Engineer: The target is a bacterial DNA polymerase beta domain protein region: MLHEKLLGSVKILSVDYDALINKLKEISFFIKEKNSKVIKIMLFGSFARGDYTPESDVDIMIIVKNSEKPFLFRADEFLDYFKEVPFDVNIIVYTKDEIEKMEKDNNIFIKEVLSYAVELG

The starting minibinder is: NHRITKLVNDFIDKLRDKGLIVRKEAEERDDEAGIMIFILYVKNPKKNIFHVLTFVLAFSRPSEDIRKLLQEVMEEVLQ

Analyst: All structures and binding outcomes here are computed predictions, not laboratory measurements.

Engineer: The first trial changes the binder's strand 3: V to R at position 52 and L to H at position 57. What happens?

Analyst: The pair is predicted to be neutral, so the starting design remains the parent. R52 keeps valine's backbone hydrogen bond with target L13 and its contact with P54, adding a salt bridge to target E55. Position 57 stops grazing target S9. The new charge pairing brings no net gain in this combination.

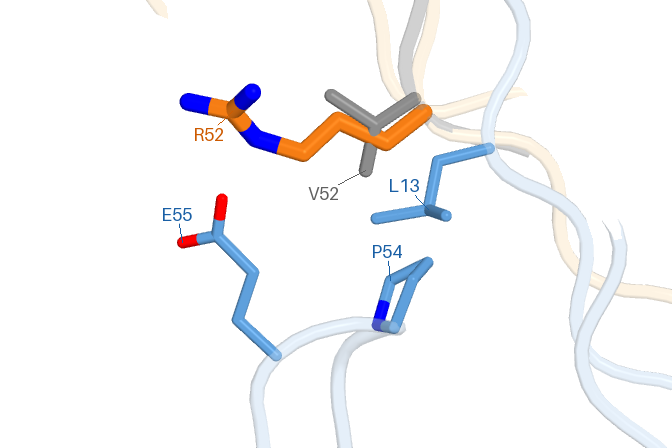
V to R at position 52 beside target L13, P54 and E55, with the old side chain gray, the new one orange and target residues blue. The close-ups each come from a single predicted structure, whose polar contacts are dashed; the text goes by what most predictions agree on, which may be fewer bonds.

Engineer: What about L to Y at position 53, on the same strand?

Analyst: Predicted affinity falls, and the parent stays. Leucine rests against target I12. Tyrosine reaches V10 as well, but binder E76 loses contact with target L7 and I12. The larger ring may crowd helix 2 away from this hydrophobic patch.

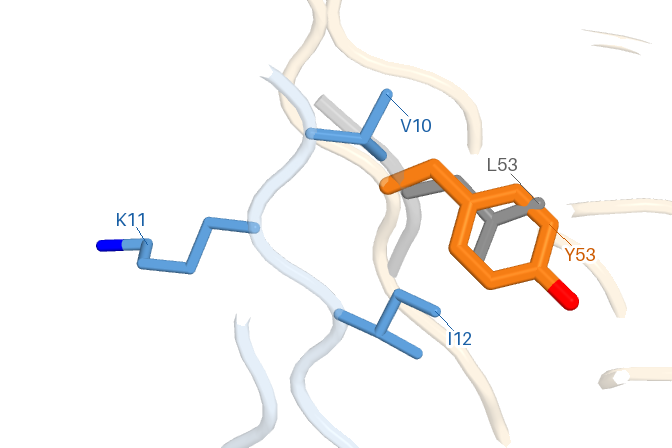
L to Y at position 53, with target V10, K11 and I12.

Engineer: And A to K at position 26, in strand 1?

Analyst: That is predicted to be neutral and is not kept. Neither side chain makes a lasting contact with the target.

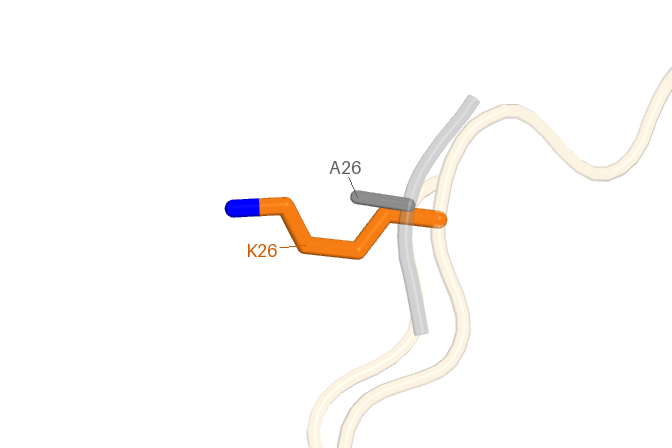
A to K at position 26, with no target residue close enough to draw.

Engineer: How does V to K at position 52 fare?

Analyst: Predicted affinity rises, and this becomes the parent. Lysine preserves the contacts with target L13 and P54, while its long, positive side chain pairs with target E55. Binder Y41 also settles against target T53. Charge pairing plausibly helps, but arginine forms the same bridge without benefit, so either lysine fits better or the accompanying H57 masks a gain.

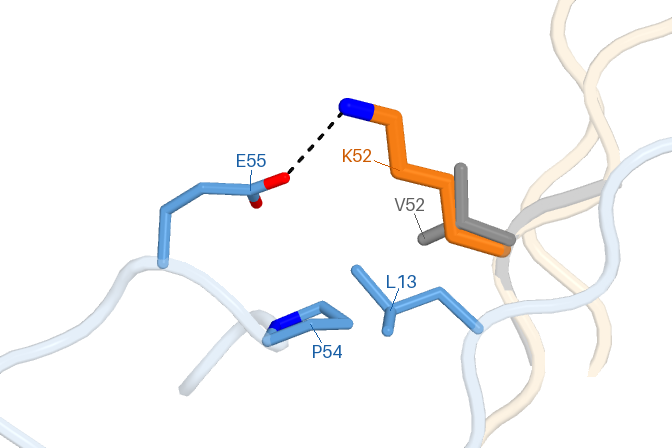
V to K at position 52, with target L13, P54 and E55.

Engineer: Suppose we combine Y to F at position 41, K to Y at position 52 and E to Q at position 72?

Analyst: Predicted affinity falls sharply, so the parent stands. In strand 2, F41 still meets target T53, and in helix 2, Q72 still only brushes target L7. Tyrosine at 52 lies against target L13 and P54 but gives up the E55 salt bridge. That loss is the likeliest cause, though the changes are not separated.

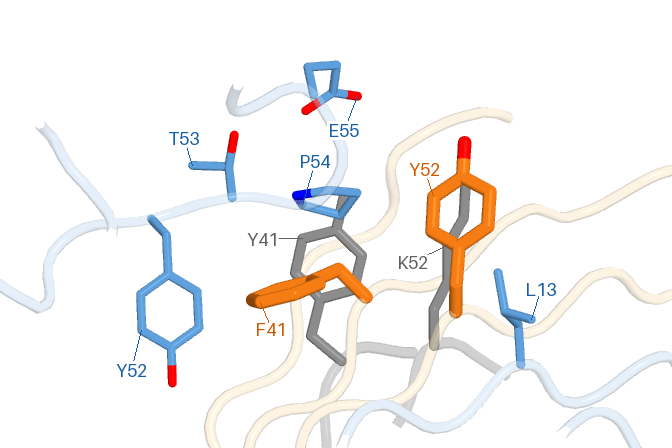
K to Y at position 52 and Y to F at position 41, with target L13, T53, P54 and E55.

Engineer: What about I to E at position 49, F to D at position 50 and L to K at position 53?

Analyst: The set is predicted to be strongly deleterious and is dropped. In the parent's strand 3, I49 skims target S14 to D16, F50 covers target Y52, T53 and P54, and L53 meets target I12. The variant cannot be placed reliably, so its contacts are unknown. Burying charges where hydrophobic side chains sat is probably costly.

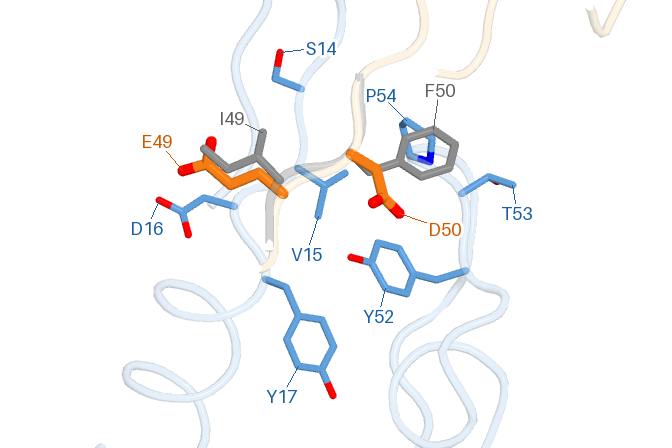
F to D at position 50 and I to E at position 49, overlaid on the parent's pose near target S14 to Y17 and Y52 to P54.

Engineer: And N to Y at position 48 with R to L at position 61?

Analyst: Predicted affinity falls, and neither is kept. On strand 3, Y48 retains the backbone bond with target Y17 but loses asparagine's packing against it and the hydrogen bond to target D18. In the binder's loop, L61 cannot replace arginine's hydrogen bond to target S9. Either change could contribute.

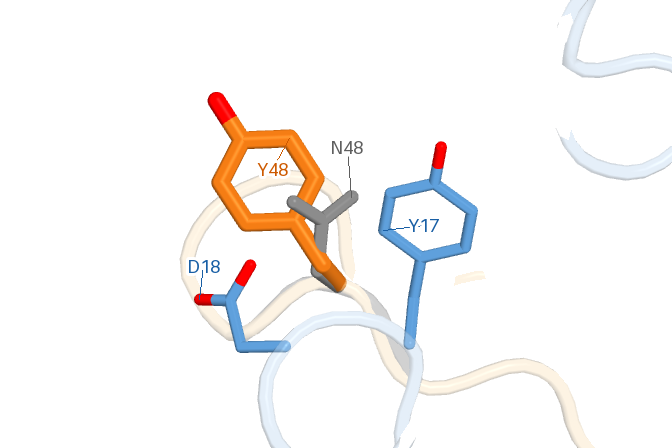
N to Y at position 48, with target Y17 and D18.

Engineer: How about K to F at position 43, F to I at position 55 and V to T at position 56?

Analyst: Together they are predicted to be beneficial, giving a new parent. Position 43, in strand 2, trades a hydrogen bond to the backbone of target G50 for a glancing contact with target Y52. I55 still meets target V10, and T56 keeps the backbone bonds to target S9. Binder I49 and V73 gain contacts with target D16 and L7, respectively. Beta-branched isoleucine suits a strand and may help it seat, but no single change can take the credit.

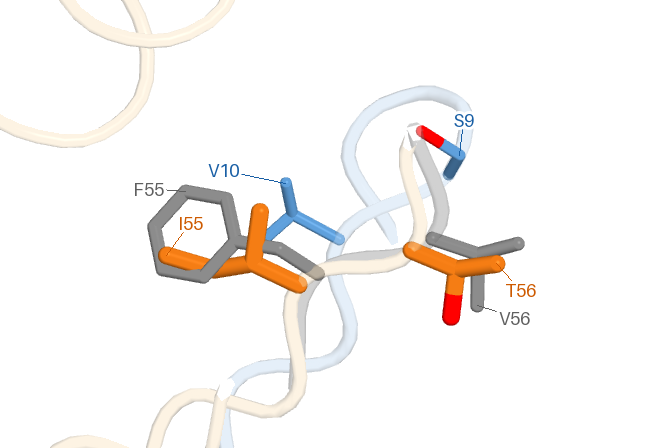
F to I at position 55 and V to T at position 56, with target S9 and V10.

Engineer: What does K to W at position 52 do?

Analyst: Predicted affinity falls steeply, so lysine stays. Tryptophan holds the backbone bond with target L13 and lies against T53 and P54, but cannot form a salt bridge with E55. Aromatic bulk appears a poor substitute for a flexible positive side chain here.

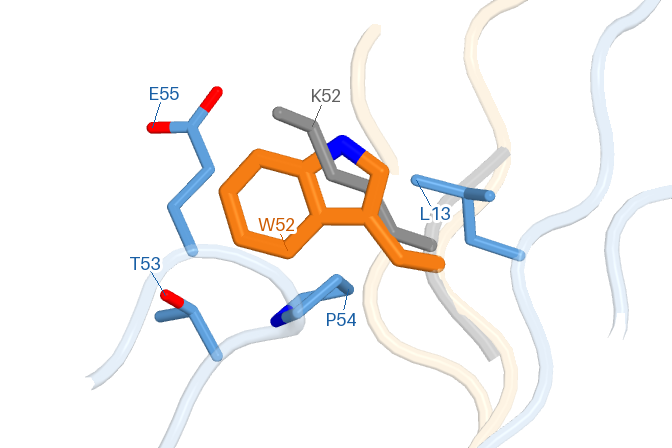
K to W at position 52, with target L13, T53, P54 and E55.

Engineer: And T to Y at position 54 with I to R at position 55?

Analyst: This pair is predicted to be highly deleterious and is discarded. Y54 keeps the backbone bond with target K11, and R55 still meets target V10. However, binder L53 loses target I12, and binder T56 loses its backbone pairing with target S9. Added bulk, or a charge against hydrophobic V10, may pry the strands apart.

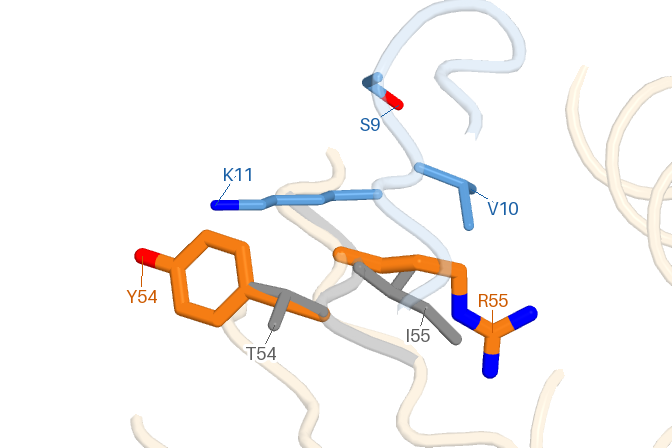
T to Y at position 54 and I to R at position 55, with target S9, V10 and K11.

Engineer: What about A to L at position 26 and F to L at position 50?

Analyst: Predicted affinity rises, and both enter the parent. Position 26 still has no stable target contact. L50 keeps the backbone bond with target V15 and the packing against target Y52, but no longer reaches P54. These contacts do not explain the gain.

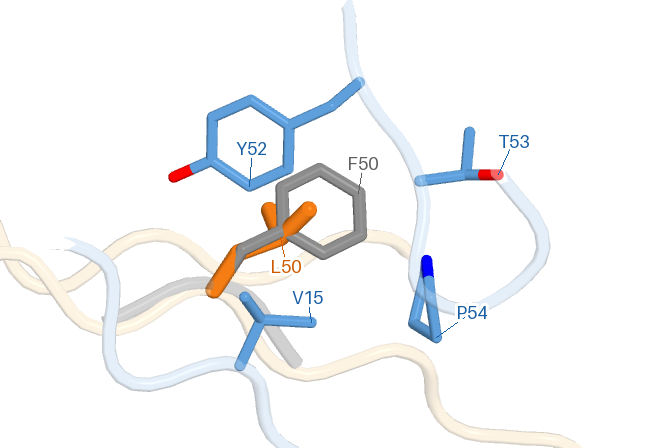
F to L at position 50, with target V15, Y52, T53 and P54.

Engineer: And T to V at position 56, restoring the original residue?

Analyst: Predicted affinity holds level, so T56 stays. Both residues bond to target S9 through their backbone, which probably makes the hydroxyl dispensable.

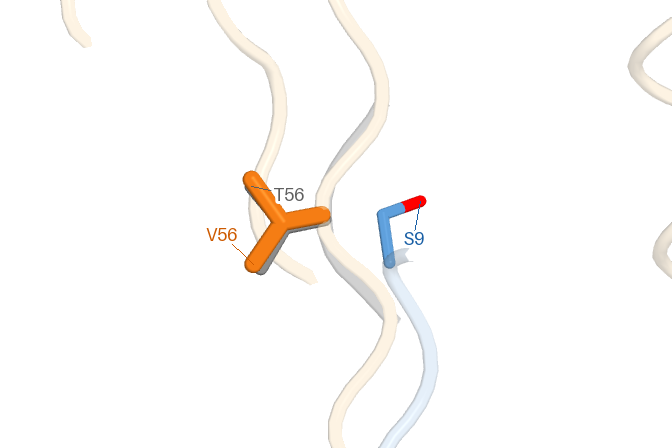
T to V at position 56, with target S9.

Engineer: In helix 2, what comes of L to V at position 69, E to A at position 72 and E to V at position 76?

Analyst: They are predicted to be neutral, leaving the parent unchanged. The shorter V69 now only grazes target V10, and position 72 remains marginal to target L7. V76 keeps contact with target K5 and I12 but loses L7 and the K5 salt bridge. A new contact between binder V73 and target I12 may compensate.

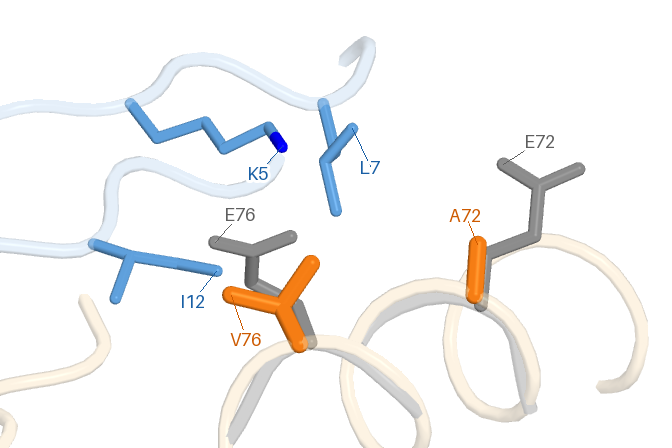
E to V at position 76 and E to A at position 72, with target K5, L7 and I12.

Engineer: What about R to M at position 61?

Analyst: Predicted affinity is about the same, and R61 is retained. Methionine loses the hydrogen bond to target S9, so that bond seems to matter little. This points toward position 48 as the cause of the earlier fall when both positions change.

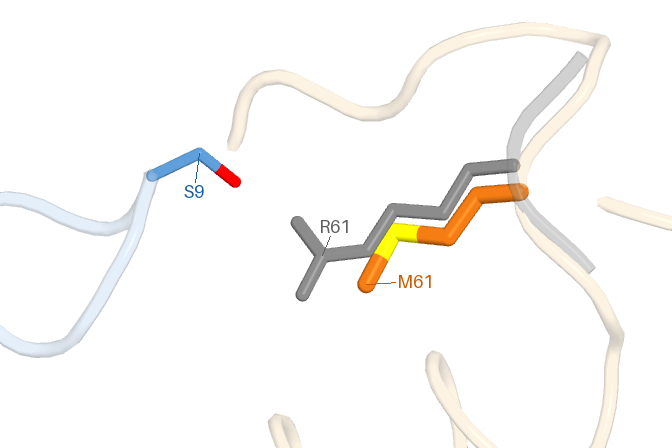
R to M at position 61, with target S9.

Engineer: And K to Y at position 52 with T to S at position 56?

Analyst: The combination is predicted to be deleterious and is not carried forward. S56 preserves the backbone bonds to target S9, while tyrosine again exchanges the salt bridge with target E55 for packing against L13. That exchange is the likelier cause, although serine also favors strands less than threonine does.

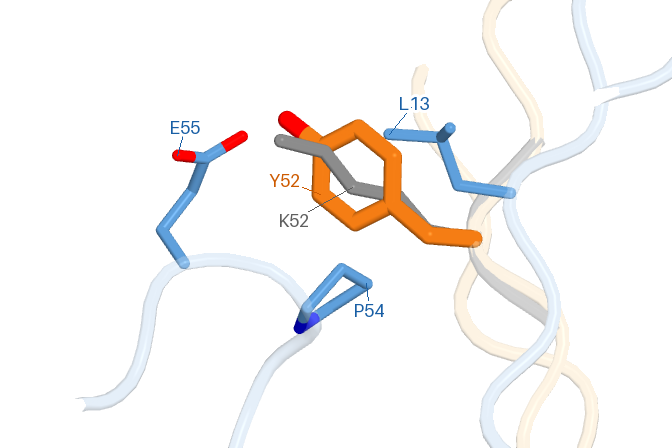
K to Y at position 52, with target L13, P54 and E55.

Engineer: How do K to S at position 14 and E to A at position 72 fare?

Analyst: They are predicted to be neutral, and the parent stands. Position 14, in helix 1, makes no persistent target contact either way, and A72 brushes target L7 just as glutamate does.

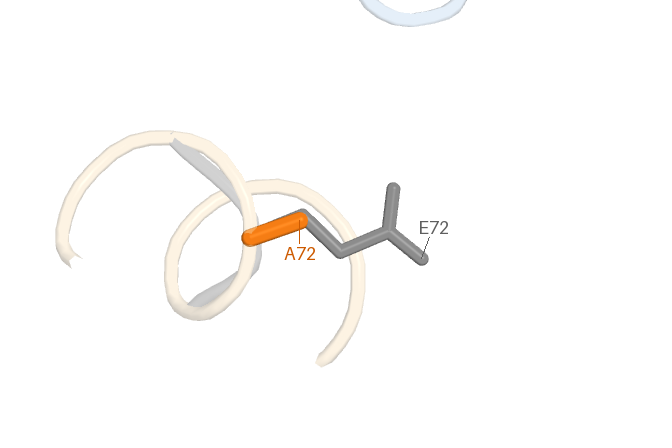
E to A at position 72, with no target residue close enough to draw.

Engineer: And L to G at position 57 with R to V at position 61?

Analyst: Predicted affinity hardly moves, so neither is adopted. Both leucine's faint contact and arginine's hydrogen bond with target S9 disappear, suggesting that these side chains contribute little.

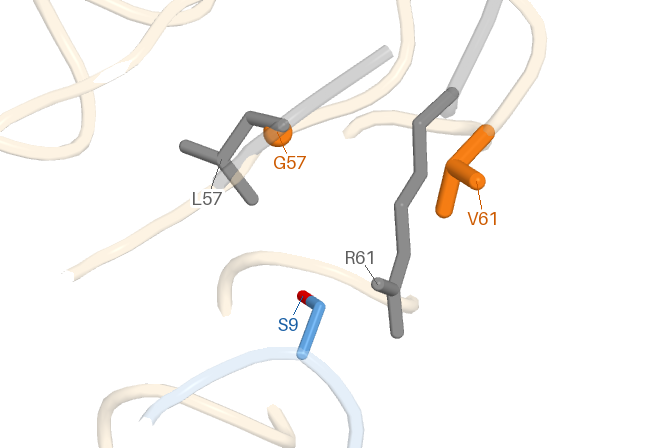
R to V at position 61 and L to G at position 57, with target S9.

Engineer: Which design is best overall?

Analyst: The current parent, whose predicted binding is far better than the start's. It carries L26, F43, L50, K52, I55 and T56: NHRITKLVNDFIDKLRDKGLIVRKELEERDDEAGIMIFILYVFNPKKNILHKLTITLAFSRPSEDIRKLLQEVMEEVLQ

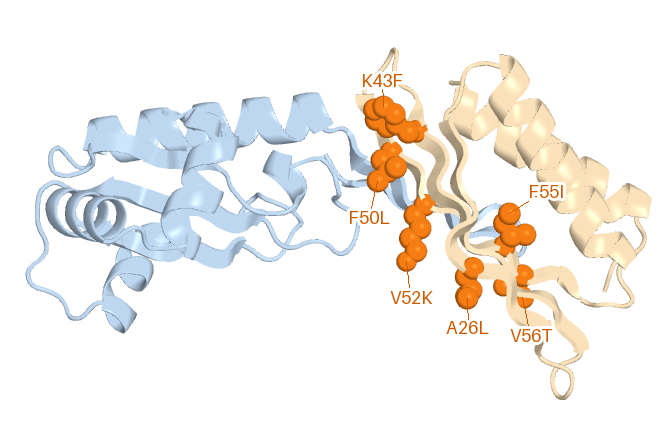
The final complex, with the target pale blue, the binder pale orange and side chains that differ from the start as orange spheres.

Engineer: So what does this target want from a binder?

Analyst: The predictions favor a strand whose backbone at positions 48, 50, 52, 54 and 56 pairs with target Y17, V15, L13, K11 and S9. Along it, they favor lysine at 52 facing target E55 and, less certainly, asparagine at 48 bonding to target D18. Medium-sized hydrophobic side chains at 50, 53 and 55 suit target Y52, I12 and V10. Helix 2 covers target L7, V10 and I12 with some tolerance for substitution, while the side chains at binder positions 14, 57, 61 and 72 seem to matter little.

The predictions disfavor aromatic rings at binder positions 52 and 53. From combined changes only, they also argue against tyrosine at 48 or 54 and against charges at the hydrophobic positions 50, 53 and 55.